Mutational analysis of a nanobody designed against a Helicobacter HP0495 family protein

The target was an HP0495 family protein from Helicobacter.

Target sequence: MRHIEGKPNIIYPCKWEFRIIGESQERLTTIIQELVQKPYNLIIKNHSSKGRFISMHLDVEVIDETERNSIYSALSSHPEVKMVL

Starting nanobody (the binder), numbered sequentially rather than by an antibody scheme: QVKLEESGGGLVQAGGSLRLSCAASGSISSLGFTGWFRQAPGKEREFVADITIINGRKYYADSVKGRFTIYRDNYKNTVYLQMNSLKPEDTAVYYCNALDVDTLEEYWGQGTQVTVSS

Folding the sequences together gives this model.
């Protein structure tokens, strides 16, 4: 639906929500504790329809794009993290 | 809705090769990864391999590492399992599995029989 008008910029610092999908609530919680060295809120959302997967939301304040991308990269590189959105 | 269609199963001699295909159709834009499971008679369904759609990251069960290769053709929305050096213990029905990451709905195909004779 966007036209030729400018896109919005992200204004930092801001609250960022990462969606994290894996197979074990306990393991994902531990991984997040190890990788995120600042205050965050972690919300366990849902299991998938057949129960193999769990989805969690990680809410954390990020001070700039570099920090946001650093957290994304750390999470998405972990072998037990299936996907970060 | 998503439909998964497996193909490529059959009868093969030990040491042989097969390539399984899993074609996805329907509302597939949110599928996050696709994988393969197998179930031998009298056994529980077990993980074989999966591939993450966005970045192509692959993971294999220990029992198939070095013999099986999973890969994706993005153009055809198809995930393949190349199975080399087949053994009688690889005999099973092979099922394709996918997850929609927006809805968390899991999809399964109907399965394709792989039979490895000695």
């Amino acid at each position: 639906m966007r036209h030729i008008e400018g896109k919005p910029n992200i204004i930092y610092p801001c609250k960022w929500e990462f969606r994290i999908i894996g197979e074990s609530q306990e393991r994902l919680t531990t991984i997040i504790q190890e990788l995120v060295q600042k205050p965050y809120n972690l919300i366990i959302k849902n299991h998938s329809s057949k129960g193999r997967f769990i989805s969690m939301h990680l809410d954390v304040e990020v001070i700039d794009e570099t920090e946001r991308n650093s957290i994304y990269s750390a999470l998405s590189s972990h072998p037990e993290v299936k996907m970060v959105l | 809705q998503v439909k998964l269609e497996e193909s490529g199963g059959g009868l093969v001699q030990a040491g042989g090769s097969l390539r399984l295909s899993c074609a996805a159709s329907g509302s597939i834009s949110s599928l996050g990864f696709t994988g393969w499971f197998r179930q031998a008679p009298g056994k529980e369904r077990e993980f074989v391999a999966d591939i993450t759609i966005i970045n192509g990251r692959k993971y294999y069960a220990d029992s198939v590492k070095g013999r099986f290769t999973i890969y994706r053709d993005n153009y055809k929305n198809t995930v393949y399992l190349q199975m080399n050096s087949l053994k009688p213990e690889d005999t099973a029905v092979y099922y394709c599995n996918a997850l929609d990451v927006d809805t968390l709905e899991e999809y399964w195909g109907q399965g394709t029989q792989v039979t490895v004779s000695s």

All structures and effects on binding were computed, not measured, and may be mistaken.

The first mutant combined V101M, D102F and L104I in the binder's CDR3. Val101 had packed against target Ile21, Met83 and Leu85, Asp102 had formed a salt bridge with target Arg19, and Leu104 had rested on target Asn46, Ser48 and Ser55. The predicted outcome was a loss of binding. The mutant could not be placed reliably on the target, so no single mutation could be blamed, and the starting design remained the running best.

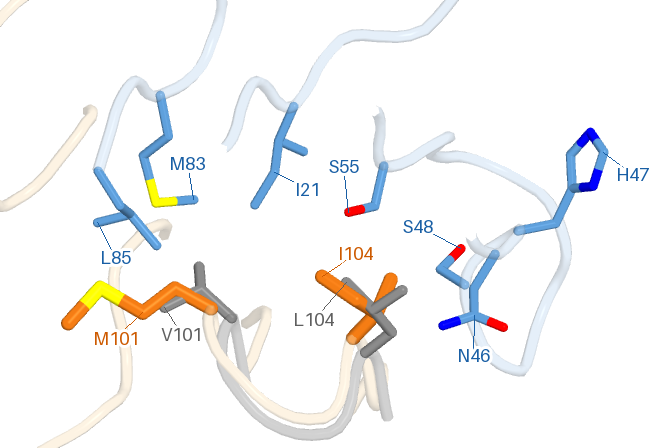
L104I and V101M near target Ile21, Asn46, Ser48, Met83 and Leu85, with old side chains gray, new ones orange and target residues blue. Here and below, any dashes link polar atoms that lie close in one sampled model; the text goes by what most predictions agree on, which may be fewer bonds.

L104F replaced the same leucine, whose backbone also hydrogen-bonded to that of target Ser49. Once it was introduced, the nanobody became a tighter binder in the prediction. Phe104 kept the earlier contacts and added target Ile21, His47, Phe53 and Ile54, suggesting that the ring covered more of this surface. The mutant became the running best.

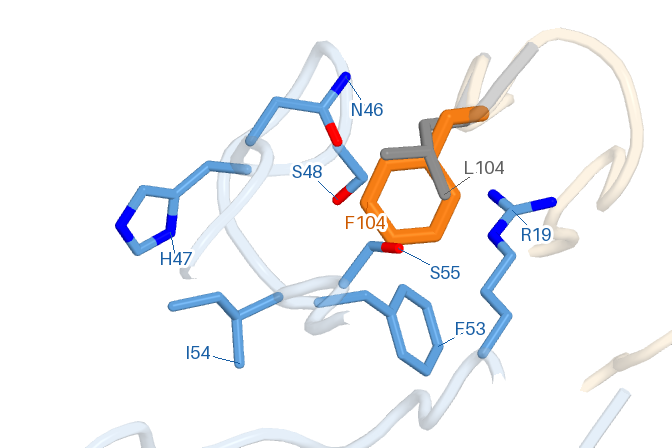
L104F beside target Asn46, His47, Ser48, Phe53, Ile54 and Ser55.

L99F and F104M altered the new ring and CDR3 Leu99, which lay against target Phe53. Our model suggested that the pair did not affect recognition of the target. Phe99 extended to target Ile21 and Ser48, while Met104 drew back to roughly the original leucine's footprint. Gain and loss may have cancelled, and neither mutation was kept.

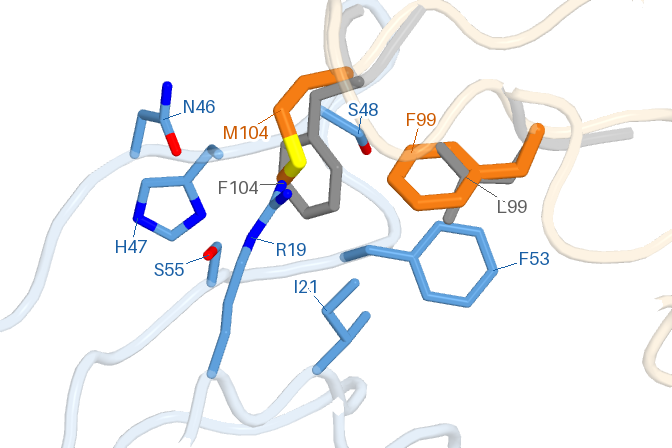
F104M and L99F with target Ile21, Asn46, Ser48, Phe53 and Ser55.

L99F was then made alone, enlarging the residue on target Phe53 while binder Phe104 stayed in place. The computed outcome was a loss of binding, and the mutant was discarded. No dependable binding geometry emerged. Since Phe99 had been tolerated alongside Met104, the two rings probably competed for the space over target Ile21 and Phe53.

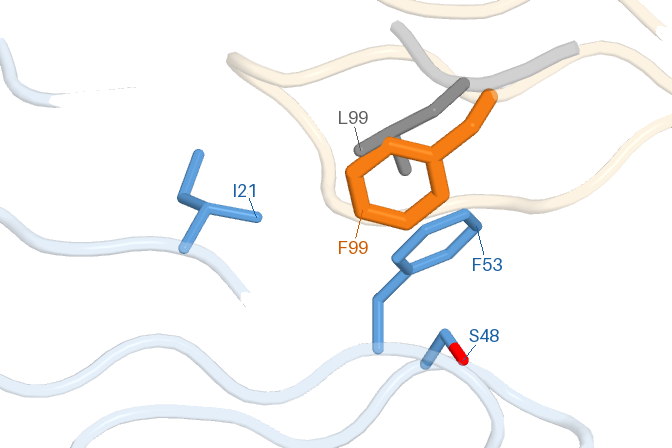
L99F near target Ile21, Ser48 and Phe53.

T52W and Y59E changed CDR2, where Thr52 grazed target Lys82 and Met83 and Tyr59 grazed target Lys82. With both introduced, the nanobody was predicted to bind neither more tightly nor more weakly. Trp52 packed against target Phe53, Lys82 and Met83, and Glu59 paired with the lysine, but binder Asp50 lost its own salt bridge to it. One ion pair had apparently been traded for another, and the running best was unchanged.

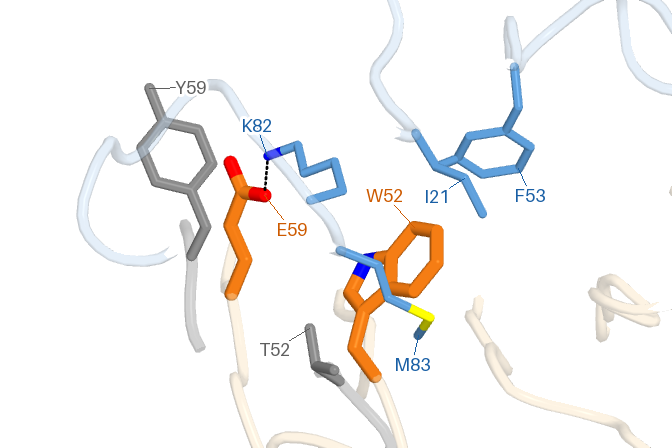
T52W and Y59E with target Phe53, Lys82 and Met83.

I54V shortened a CDR2 residue in marginal contact with target Met83. Our model indicated no real effect on recognition. Val54 made no persistent contact, so the isoleucine's had probably contributed little. The mutation was not retained.

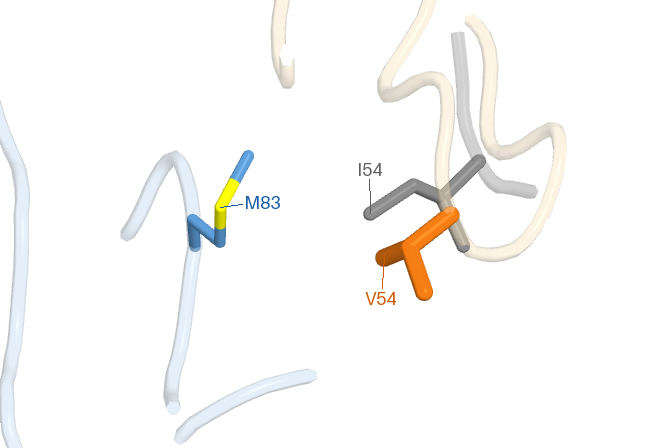
I54V near target Met83.

F33L was paired with R57T. In CDR1, Phe33 had packed against target Arg52, Phe53 and Lys82, and in CDR2, Arg57 had hydrogen-bonded to the backbone of target Ser76, His78 and Val81. The predicted outcome was no real change in binding, and the pair was set aside. Leu33 still met target Phe53 and Lys82, whereas Thr57 lost touch with the target. Either those hydrogen bonds mattered little here or the leucine offset their loss.

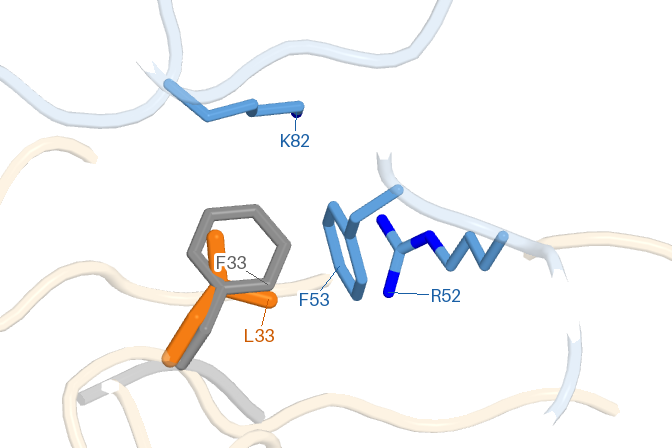
F33L beside target Arg52, Phe53 and Lys82.

Another mutant carried L31I, F33L and F104M. Leu31 in CDR1 had made no lasting contact, while Phe33 and Phe104 both leaned on target Phe53. Once these were introduced, the nanobody became a tighter predicted binder and the new running best. Ile31 stayed clear of the target, Leu33 packed against target Phe53, Lys82 and Met83, and Met104 against target Ser48, Phe53 and Ser55. Binder Phe47 also gained target Arg52, and binder Val101 gained target Leu85. Slimmer side chains may have let the surfaces settle together, although no mutation could be credited individually.

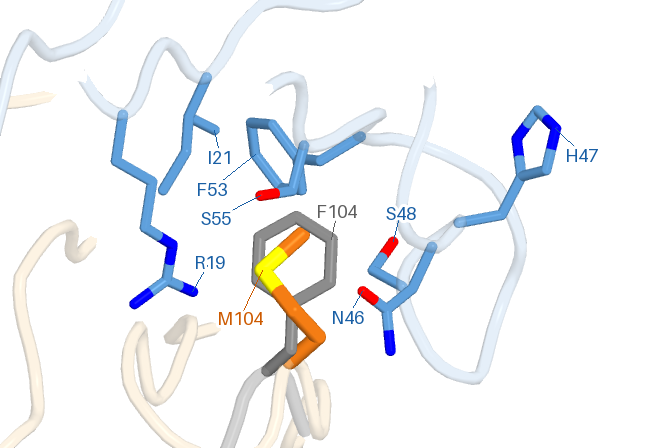
F104M with target Ile21, Asn46, Ser48, Phe53 and Ser55.

L33F, T52I and M104L reversed two of those mutations, both in contact with target Phe53, and enlarged the threonine that brushed target Lys82 and Met83. Our model suggested that the set strongly hindered recognition, and it was dropped. Ile52 packed against that lysine and methionine, but Phe33 lost target Met83, Leu104 lost target Phe53, and binder Arg57 lost its bonds to target His78 and Val81. Added bulk at binder positions 33 and 52 may have displaced CDR2.

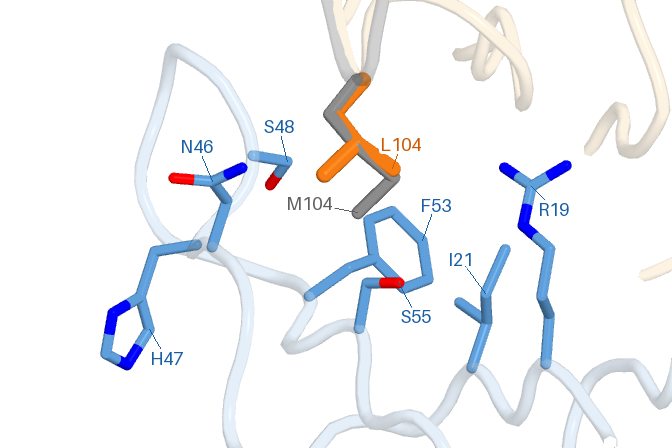
M104L with target Asn46, Ser48, Phe53 and Ser55.

Y59I and V101I came next. Tyr59 now packed against target Pro79 and Lys82 and hydrogen-bonded to the proline's backbone, while Val101 sat on target Ile21, Met83 and Leu85. The computed outcome was essentially unchanged binding, and neither mutation was carried forward. Ile101 reproduced the valine's contacts, including a backbone hydrogen bond with target Arg19, and Ile59 only skimmed target Lys82. The tyrosine's contacts therefore seemed dispensable in this combination.

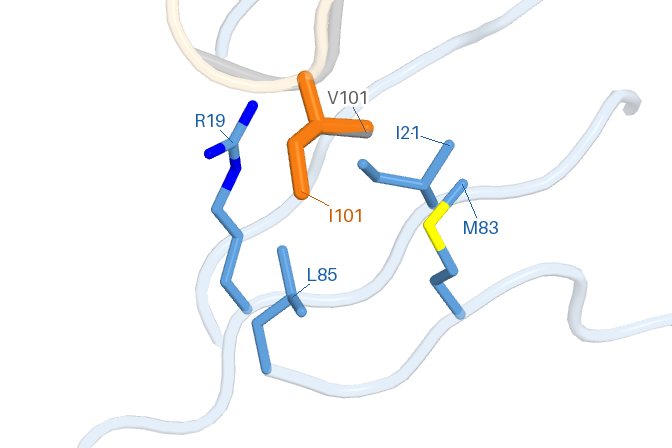
V101I against target Arg19, Ile21, Met83 and Leu85.

T34M was combined with L99F. Thr34 in CDR1 had no regular contact with the target, and Leu99 touched only target Phe53. With these in place, the nanobody was predicted to bind more tightly, and it became the running best. Met34 made no steady contact either, but Phe99 spread across target Ile21, Ser48, Phe53 and Met83 as binder Met104 withdrew from target Phe53. The flexible methionine plausibly yielded room that Phe104 could not, though an indirect contribution from Met34 was also possible.

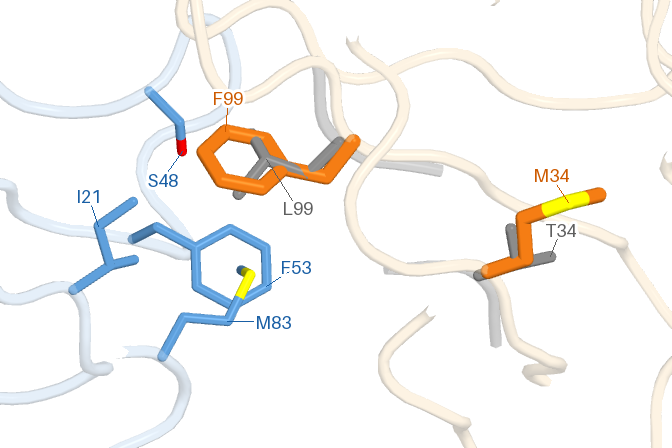
L99F and T34M, shown with target Ile21, Ser48, Phe53 and Met83.

G32F and M104T replaced a CDR1 glycine lying just within reach of target Met83 and the methionine resting on target Asn46, Ser48 and Ser55. Our model suggested that they severely hindered recognition, and both were discarded. The complex was too uncertain for contacts to be assigned. A ring may not have fitted in place of glycine, or threonine may have been too short and polar.

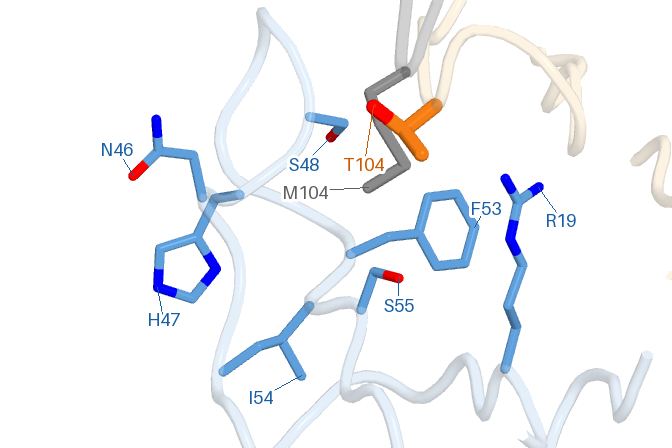
M104T near target Asn46, Ser48, Phe53 and Ser55.

R57L removed the arginine that hydrogen-bonded to the backbone of target Ser76 and His78. The predicted outcome was a large loss of binding, so the arginine stayed. Leu57 merely brushed target Ser76, and binder Tyr59 came away from target Lys82. Leucine cannot donate side-chain hydrogen bonds to the carbonyls likely exposed at this helix end. R57T had been tolerated together with F33L, however, so the cost may have depended on the replacement or been masked in that pair.

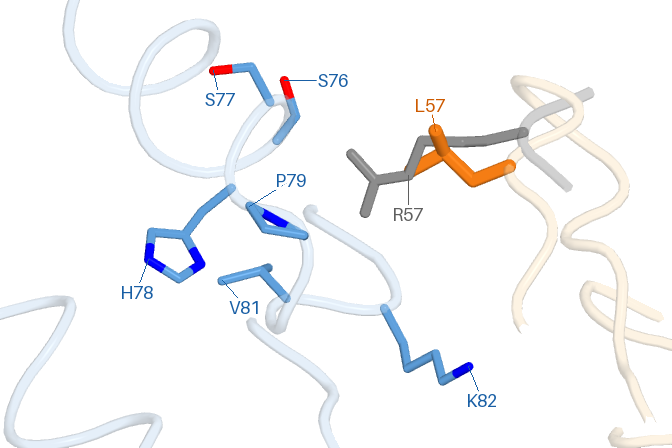
R57L beside target Ser76, His78, Pro79, Val81 and Lys82.

F99M exchanged the ring covering target Ile21, Ser48, Phe53 and Met83 for a flexible chain. Once it was introduced, the nanobody became a weaker predicted binder, and Phe99 was kept. Met99 held only target Ile21 and Phe53. Binder Met104 shifted toward the same residues and binder Asp102 formed a salt bridge with target Arg19, but these apparently did not make up for the broad aromatic face.

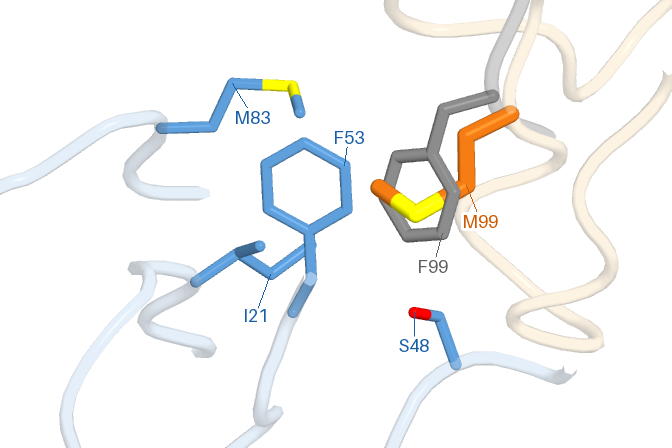
F99M against target Ile21, Ser48, Phe53 and Met83.

E106Q neutralized a CDR3 glutamate that hydrogen-bonded to target Ser48, Ser49 and the backbone of Lys50, Gly51 and Arg52. Our model indicated that it greatly hindered recognition, and it was rejected. Gln106 retained only the bond to target Lys50, and binder Met104 lost its backbone pairing with target Ser49. A carboxylate can accept hydrogen bonds on both oxygens, which probably suited the backbone NH groups of this positively charged loop far better than a neutral amide did.

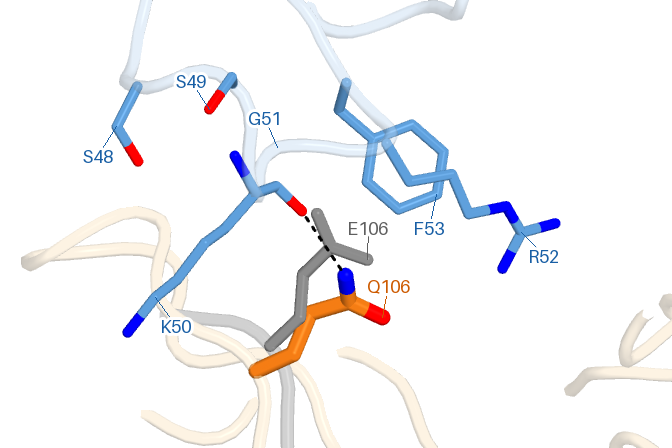
E106Q at the target loop running from Ser48 to Phe53.

M104L was tested alone, replacing the methionine on target Asn46, Ser48 and Ser55. The computed outcome was a loss of binding, and the methionine remained. Leu104 kept the backbone bond to target Ser49 but lost target Ser48, and a regained salt bridge between binder Asp102 and target Arg19 did not compensate. An unbranched chain may have fitted more easily beside binder Phe99.

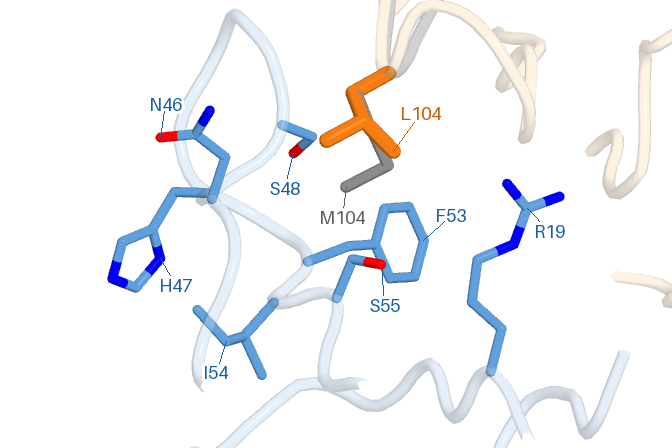
M104L with target Asn46, Ser48, Phe53 and Ser55.

L33T and F99L reduced two side chains that met target Phe53, the second of which also reached target Ile21, Ser48 and Met83. With both introduced, the nanobody was predicted to bind more weakly, and the running best stood. Thr33 and Leu99 each touched only target Phe53. Reduced coverage at position 99 was a likely cause, consistent with F99M, though the threonine's share was unresolved.

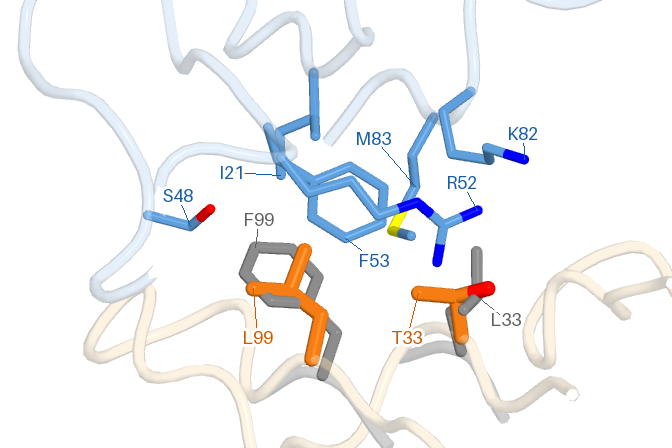
F99L and L33T with target Ile21, Ser48, Phe53 and Met83.

I53F and N97S changed CDR2 Ile53, which had no stable target contact, and CDR3 Asn97, which by now only grazed target Arg52. Our model suggested that the pair enhanced recognition, and the mutant became the running best. Neither new residue contacted the target steadily, although binder Phe47 returned to target Arg52. The contacts did not otherwise explain the gain.

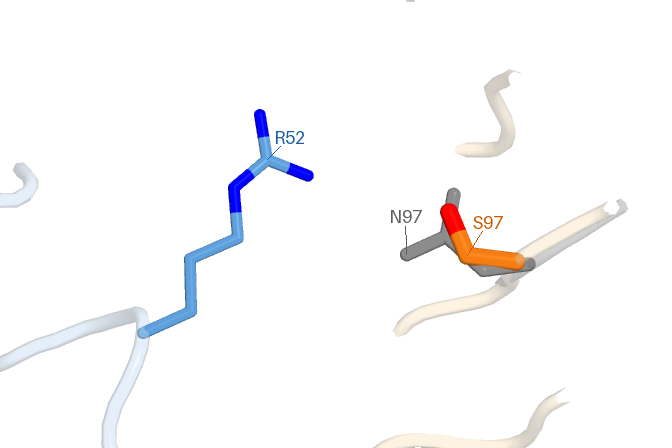
N97S near target Arg52.

L33F and E105Q replaced the leucine packed against target Phe53, Lys82 and Met83 and a CDR3 glutamate hydrogen-bonded to target Ser49. The predicted outcome was a large loss of binding, and neither was adopted. Gln105 scarcely reached the serine, binder Phe33 and Phe99 both lacked contact with target Met83, and binder Phe47 left target Arg52. Crowding between the rings at 33 and 99, the lost charge, or both could have been responsible.

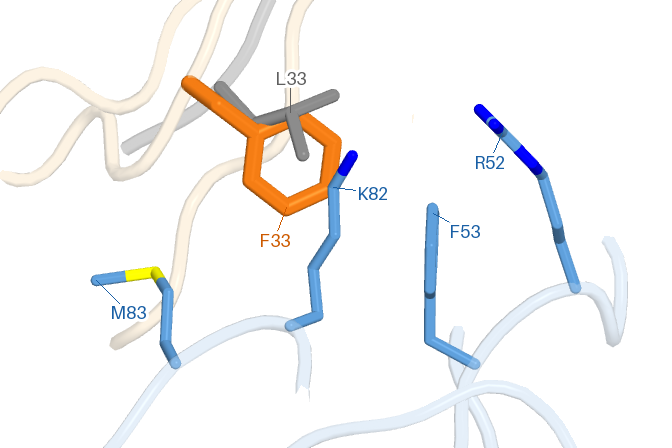
L33F beside target Arg52, Phe53, Lys82 and Met83.

The best design overall thus carried L31I, F33L, T34M, I53F, N97S, L99F and L104M. It had a confidently modelled interface and was predicted to bind far better than the starting nanobody.

Final sequence: QVKLEESGGGLVQAGGSLRLSCAASGSISSIGLMGWFRQAPGKEREFVADITFINGRKYYADSVKGRFTIYRDNYKNTVYLQMNSLKPEDTAVYYCSAFDVDTMEEYWGQGTQVTVSS

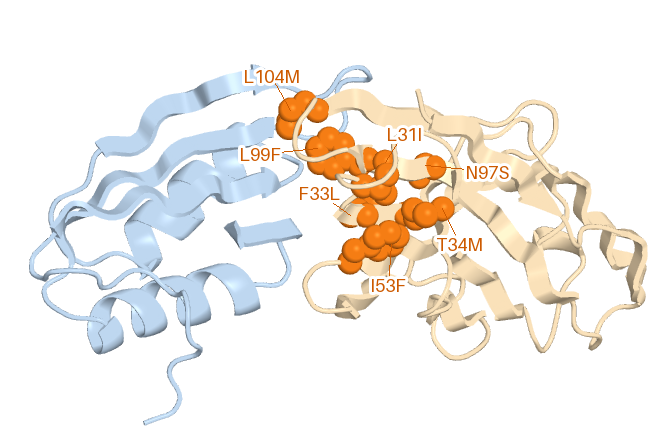
The final complex, with the target pale blue, the binder pale orange and side chains that differ from the start as orange spheres.

The predictions favored a binder that covered the hydrophobic patch of target Ile21, Phe53 and Met83 without crowding it. The preferred arrangement was an aromatic ring at binder position 99, a flexible methionine at 104 and leucine at 33, with valine or isoleucine at 101 reaching target Leu85. Around this core, they favored the carboxylate of binder Glu106 in the target's Ser48–Arg52 loop, backbone pairing of binder residue 104 with target Ser49, and the hydrogen-bond donors of binder Arg57 near target Ser76 and His78. The best design also retained binder Asp50 against target Arg52 and Lys82, framework Phe37 and Phe47 against target Arg52, and binder Glu105 against target Ser49, although none was tested alone.

The predictions disfavored neutralizing binder Glu106, putting leucine at 57, shrinking Phe99 once Met104 was present, and placing phenylalanine at both 99 and 104. Restoring Phe33 was also unfavorable in both combinations tried, whereas the mutations made at binder positions 54 and 59 brought little predicted change.